The target is a bacterial toxin of the BrnT family.

Target sequence: MEIFEGIDGFQWDVSNIEKNHLKHDVLSSECEEIFFNNPLLVFEDIKHSHHEARYYVLGKTNNNRSLFVVFAVRNKLIRVISARDMSKKERSIYETEAKKNTDV

Starting nanobody, numbered sequentially along the chain: QVQLQESGGGLVQPGGSLRLSCAASGSISSLFLIGWYRQAPGKQRELVAAINNLGLTKYADSVKGRFTISRDNAKNTVYLQMNSLKPEDTAVYYCTAEEPFSEYDYWGQGTQVTVSS

Here is the predicted structure of the unmutated complex.
Amino acid sequence: MEIFEGIDGFQWDVSNIEKNHLKHDVLSSECEEIFFNNPLLVFEDIKHSHHEARYYVLGKTNNNRSLFVVFAVRNKLIRVISARDMSKKERSIYETEAKKNTDV
Amino acid sequence: QVQLQESGGGLVQPGGSLRLSCAASGSISSLFLIGWYRQAPGKQRELVAAINNLGLTKYADSVKGRFTISRDNAKNTVYLQMNSLKPEDTAVYYCTAEEPFSEYDYWGQGTQVTVSS
């Protein structure tokens, strides 16, 4: 994916580092883990990309926790906007895509 | 399948630099994760650096600030620039890769890096 060429890491500050922990019990470390665990599904969030491109991902933490994470890219850094456990629908999409690609 | 070929290892003095290359037989832009592991004699393999299909990188704490992983999709090659080398960096370095949605890891043959005065 060319849109992420040159990404230098994650942007965490006081406004986002504890937000998902307090709201959804998701640590910043868990958000970072999913980007290195296979499979990772990335989608553009067209409805919320009016002034800044937004994306969401479905992925797994190192401890196999299934997360839905919304992010934007700012100054070559990923800024997590929200992170939570996958919904039932999102988990179904995730599992279906994983099975489809492993059955071949 | 994907074949990985490492190059760039060798003997170097402490404080020196080497650049390892990993050439892939297929498109690296279609891989999920590409990285470098190393194994010193009598020790377990450890992750050194990895770069995912989004371009994100991660590093072992022992090499942060000294090593840089990068990729060149046009050449289907991943690089590990190793600066400020120390004797404890002595190991066989292996290039590894994962395809999306795959439980298989591909491994190169390994290239020896020796840091000795």

All structures and binding effects described here are computed predictions, not laboratory measurements.

Q: Binder Glu99, in CDR3, hydrogen-bonds through its backbone to target Asn38. What does Glu99Tyr do?

A: The design is predicted to bind better and becomes the reference. Tyr99 keeps the backbone bond and adds no contact, so the contacts do not explain the gain. Losing a negative charge may help.

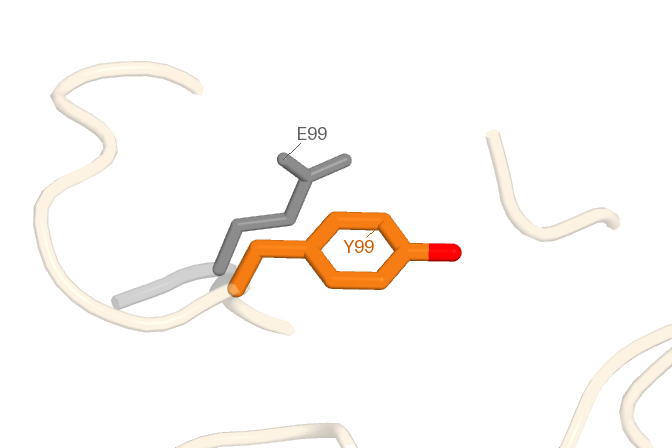
Glu99Tyr, with the old side chain gray and the new one orange; target residues, blue in close-ups, are too distant to be drawn here. In every panel, a dashed line is a polar contact in that particular model; only those that persist from model to model count as bonds in the text.

Q: Also in CDR3, Glu98 grazes target Asn38, while Glu103 has no lasting contact. What follows from Glu98Gln with Glu103Lys?

A: The pair is predicted to be advantageous, and the reference takes on both mutations. The contacts are unchanged. A less acidic CDR3 may suit this target, though neither mutation can be credited alone.

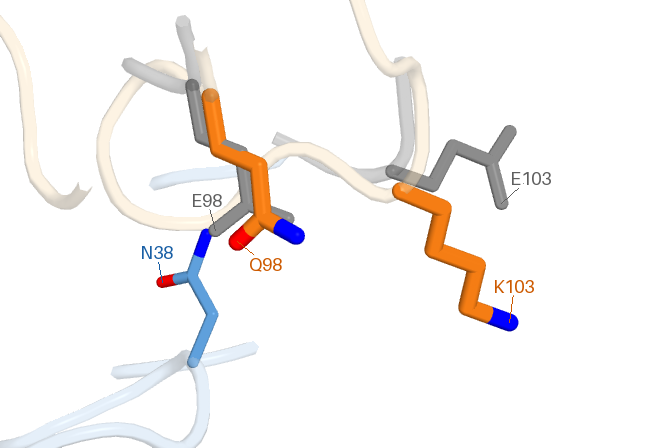
Glu98Gln and Glu103Lys with target Asn38.

Q: Phe32, in the binder's CDR1, packs against target Phe36, Asn37, Asn38 and Leu40. Gly55, in CDR2, brushes target Ile7. How do Phe32Leu and Gly55Lys fare together?

A: This design is predicted to bind far worse and is dropped. No reliable binding arrangement emerges. Leucine may fill the space of the flat ring poorly, or lysine may crowd a spot suited to glycine.

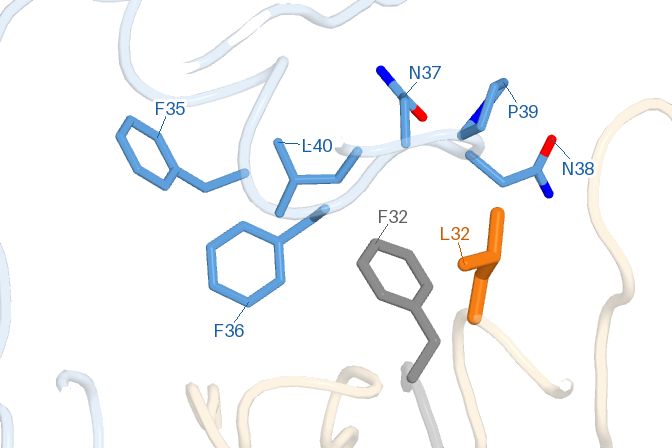
Phe32Leu beside the target stretch from Phe35 to Leu40.

Q: Pro100, in CDR3, only skims target Asn38. What happens with Pro100Ala?

A: Predicted binding is about the same, so the reference stays. Alanine makes the same faint contact, which suggests that the loop does not depend on proline's rigidity.

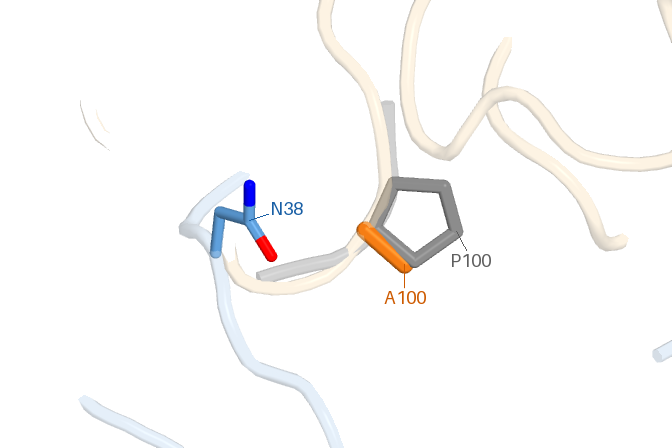
Pro100Ala next to target Asn38.

Q: Suppose Pro100Ala, at that lightly touching position, comes with Tyr104Thr, which replaces a CDR3 residue lacking any steady contact. What then?

A: The combination is predicted to be tolerated, with no real gain, and is not kept. Ala100 still grazes target Asn38 and Thr104 stays clear, so both side chains seem peripheral.

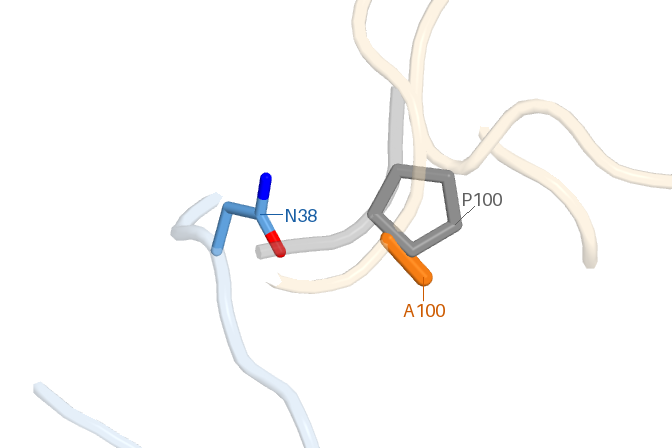
Pro100Ala, from the design with both mutations, with target Asn38.

Q: Binder Phe32 lies against target residues 36 to 38 and Leu40, and Ser102 in CDR3 makes a backbone hydrogen bond to target Asn38. What comes of Phe32Leu with Ser102Leu?

A: These mutations are predicted to be severely damaging, and the reference stands. The nanobody cannot be placed with confidence. Both positions meet target Asn38, so either change could disturb the fit there.

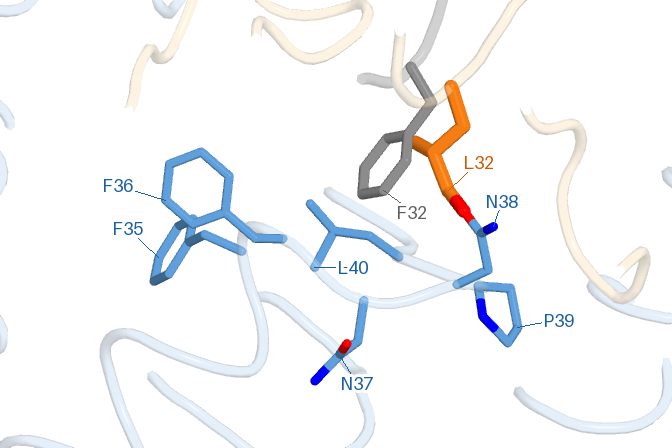
Phe32Leu with target residues Phe35 through Leu40.

Q: Leu56, in CDR2, nestles among target Ile7, Gly9, Phe10, Phe35, Phe36 and Ile78. What is the effect of Leu56Arg?

A: The variant is predicted to bind much worse, has no convincing docked position and is set aside. The likely reason is that a long, charged side chain must shed water to enter a hydrophobic patch, which offers little in return.

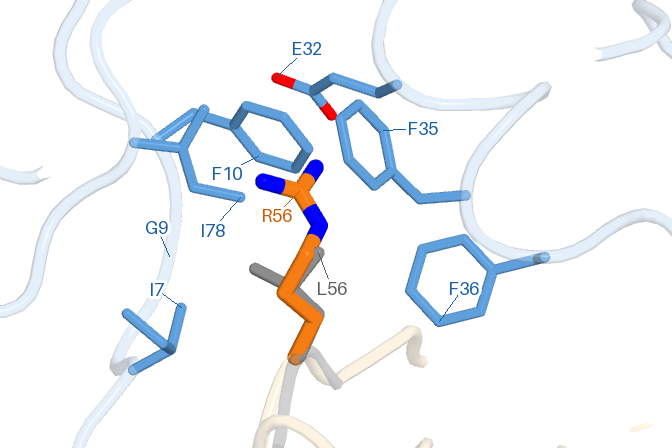
Leu56Arg laid onto the reference pose, among target Ile7, Phe10, Glu32, Phe35, Phe36 and Ile78.

Q: Binder Phe32 rests on target Phe36, Asn37, Asn38 and Leu40. Phe101, in CDR3, packs against target Pro39, Leu41, Ala98 and Asn101, and its backbone bonds to Asn38. What if each gains a hydroxyl, through Phe32Tyr and Phe101Tyr?

A: The change is predicted to be very damaging and is not adopted. Tyr32 forms hydrogen bonds to the backbone of target Phe35 and Asn37 but loses its packing on Phe36. Tyr101 keeps its backbone bond but loses target Ala98. New hydrogen bonds apparently do not repay the lost nonpolar packing, though the cost cannot be divided between the two mutations.

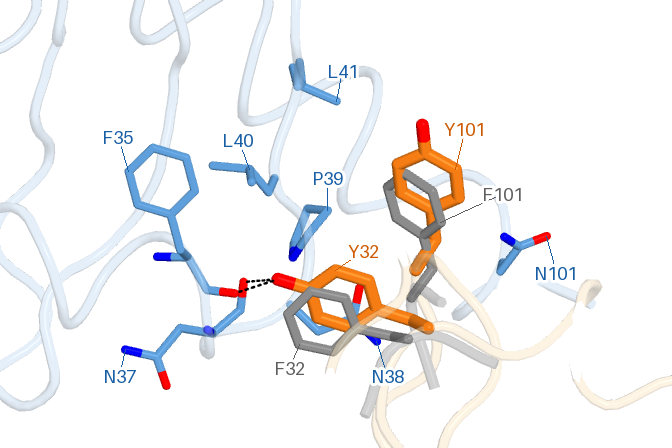
Phe32Tyr and Phe101Tyr with target Phe35, Asn37, Asn38, Pro39, Leu40, Leu41 and Asn101.

Q: Thr57, in CDR2, just reaches target Phe36, one of the residues under binder Phe32. How does Phe32Leu do alongside Thr57Met?

A: The design is predicted to bind far worse, with no dependable pose, and is discarded. Phe32Leu has now met this outcome with three different partners. That makes it the probable cause, although it is never tried alone.

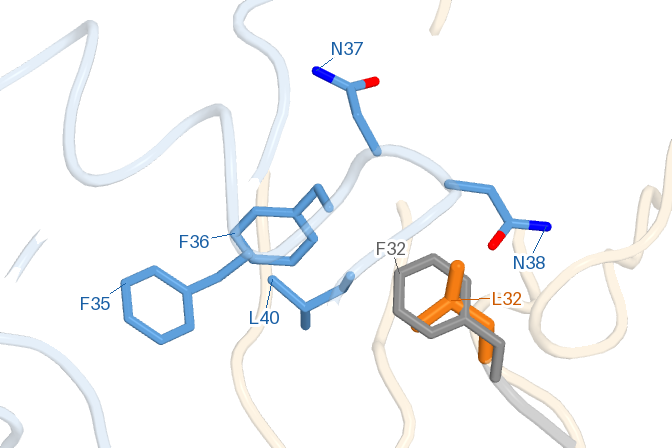
Phe32Leu facing target Phe35, Phe36, Asn37, Asn38 and Leu40.

Q: Phe32Trp enlarges the binder ring near target Phe36 and Leu40, while Leu56Gly removes the side chain lying among target Ile7, Phe10 and Phe35. What is the result?

A: Together they are predicted to be highly damaging, so the reference is unchanged. No trustworthy complex is modelled. Tryptophan may be too bulky, and glycine would leave the hydrophobic patch unfilled; either could suffice.

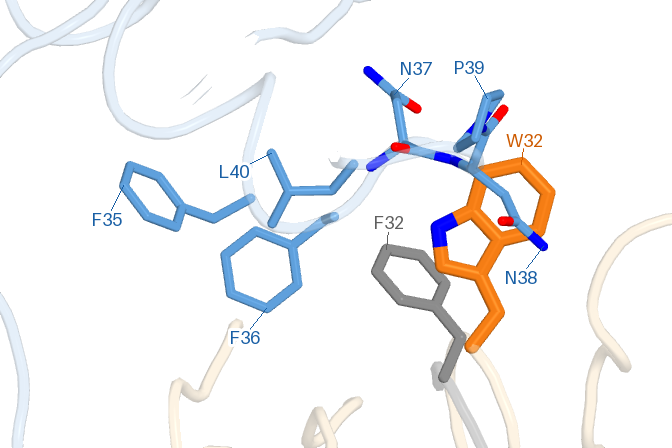
Phe32Trp laid onto the reference pose, beside target Phe35 through Leu40.

Q: Binder Gly55 lightly touches target Ile7, and the backbone of Ser102 bonds to target Asn38. Where do Gly55Ala and Ser102Trp lead?

A: They lead to a design predicted to bind much worse, which is left behind. Ala55 brushes target Phe4, Gly6 and Ile7. Trp102 loses the Asn38 bond and lies against target Val104. Elsewhere, target Glu2 gains a salt bridge with binder Arg71 and a hydrogen bond with binder Asn73. These additions seem not to replace the CDR3 anchor, though Ala55 may share responsibility.

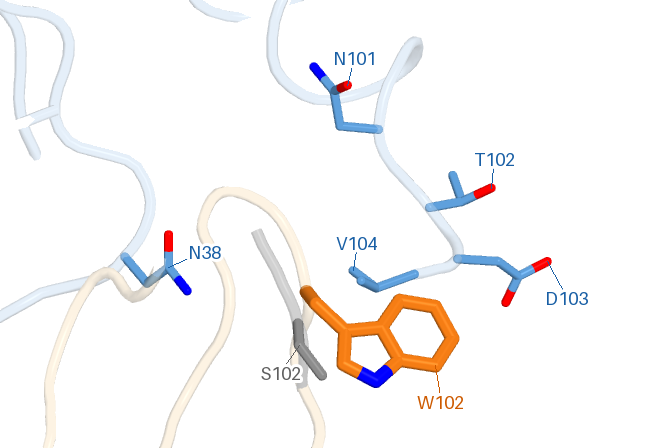
Ser102Trp with target Asn38, Asn101, Thr102, Asp103 and Val104.

Q: What does Phe32Arg do by itself, in place of the binder ring that covers target Phe36, Asn37, Asn38 and Leu40?

A: It is predicted to be severely damaging and is rejected, with no credible placement on the target. Here the loss belongs to position 32 alone. Along with the leucine, tyrosine and tryptophan designs, it suggests a site that fits phenylalanine's size, flatness and nonpolar character.

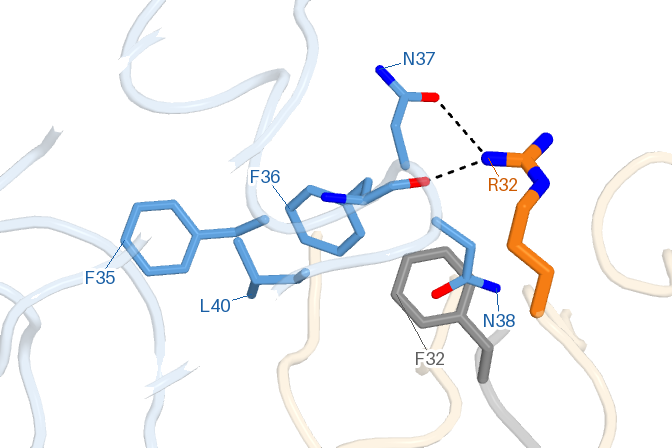
Phe32Arg near target Phe35, Phe36, Asn37, Asn38 and Leu40.

Q: Binder Tyr104 has no persistent contact with the target. How does Tyr104Thr fare on its own?

A: It is predicted to bind about as well as the reference, which remains in place. Threonine makes no steady contact either, in keeping with a position outside the interface.

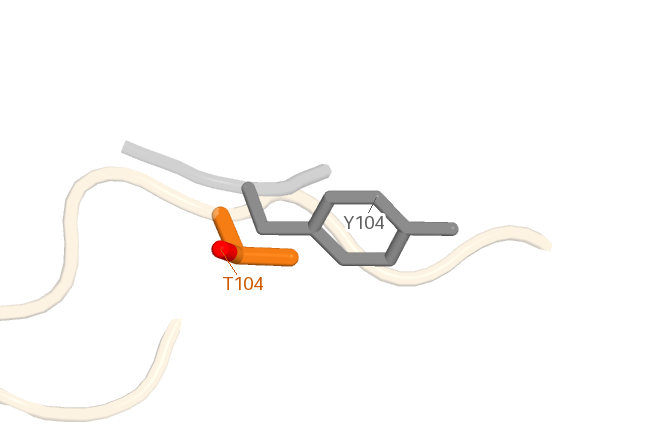
Tyr104Thr, with no target residue near enough to draw.

Q: Leu31, in CDR1, makes no steady contact, and Leu54, in CDR2, packs against target Phe35 in the reference. What about Leu31Phe with Leu54Phe?

A: This design is predicted to bind better, and it becomes the reference with both mutations. Phe31 remains off the target. Phe54 reaches target Phe4, Ile7, Phe35, Leu40, Val42 and Ile78, and forms a backbone-to-backbone hydrogen bond with Ile7. The larger ring plausibly fills a hydrophobic hollow that leucine only enters, but no design separates the two mutations.

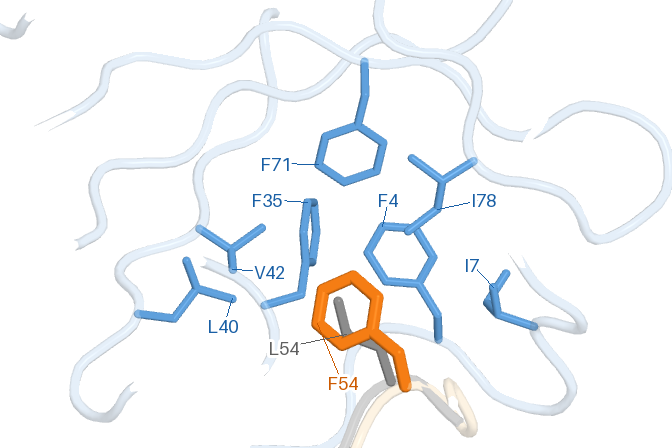
Leu54Phe among target Phe4, Ile7, Phe35, Leu40, Val42, Phe71 and Ile78.

Q: Ala50, in CDR2, sits at the edge of target Phe36. What does Ala50Pro bring?

A: The mutation is predicted to be tolerated, leaving binding about level, and is not carried forward. Pro50 packs more fully against target Phe36, but the contacts do not show why this brings no gain.

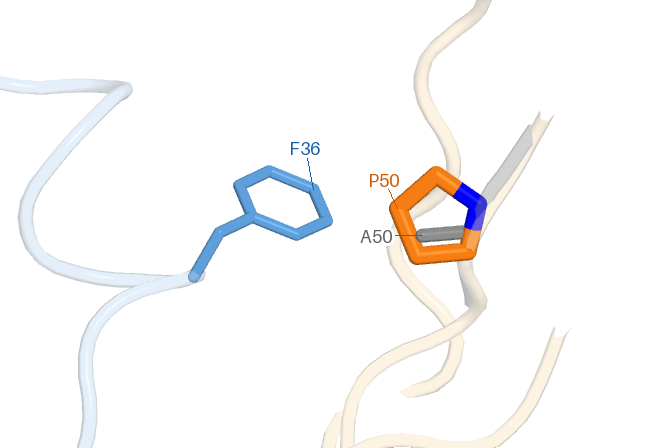
Ala50Pro beside target Phe36.

Q: Lys58, in CDR2, lies against target Phe36. What happens with Lys58Asn?

A: The design is predicted to bind far worse, and the reference keeps its lysine. Asn58 still touches target Phe36, but the nanobody shifts: binder Leu33 loses its packing on Phe36, and binder Phe54 its packing on target Ile7. Lysine's long hydrocarbon stem may support the pose in a way that short, polar asparagine cannot, and the lost charge may also matter.

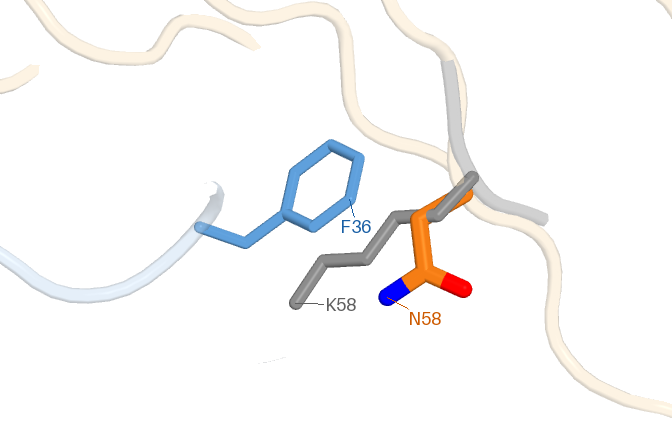
Lys58Asn beside target Phe36.

The best design overall carries Leu31Phe, Leu54Phe, Glu98Gln, Glu99Tyr and Glu103Lys. It is predicted to bind far better than the starting nanobody, with moderate confidence in the modelled interface.

Final sequence: QVQLQESGGGLVQPGGSLRLSCAASGSISSFFLIGWYRQAPGKQRELVAAINNFGLTKYADSVKGRFTISRDNAKNTVYLQMNSLKPEDTAVYYCTAQYPFSKYDYWGQGTQVTVSS

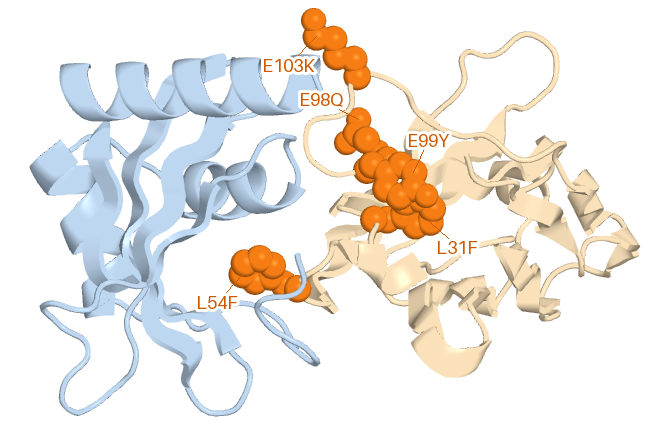
The final complex, with the target pale blue, the binder pale orange and the side chains that differ from the start as orange spheres.

For this target, the predictions favor close nonpolar packing around its Phe35 and Phe36. On the binder, that means phenylalanine at 32, an aromatic ring at 54 reaching toward target Phe4 and Val42, leucine at 56 against target Ile7 and Phe10, and the long lysine at 58. Binder Leu33 adds packing on target Phe36, while Asn52 and Asn53 bond to the backbone of target Phe35 and Met1, respectively.

In CDR3, the predictions favor preserving the backbone bonds from binder positions 99, 101 and 102 to target Asn38, with phenylalanine at 101 and a small residue at 102. They also favor fewer acidic side chains in this loop, while binder positions 50, 100 and 104 accept the substitutions tried.

The changes they most clearly disfavor are arginine at binder position 32 or 56 and asparagine at 58. On the weaker evidence of paired mutations, they also argue against other replacements for Phe32, glycine at 56, a hydroxyl on Phe101, and added bulk at 55 or 102.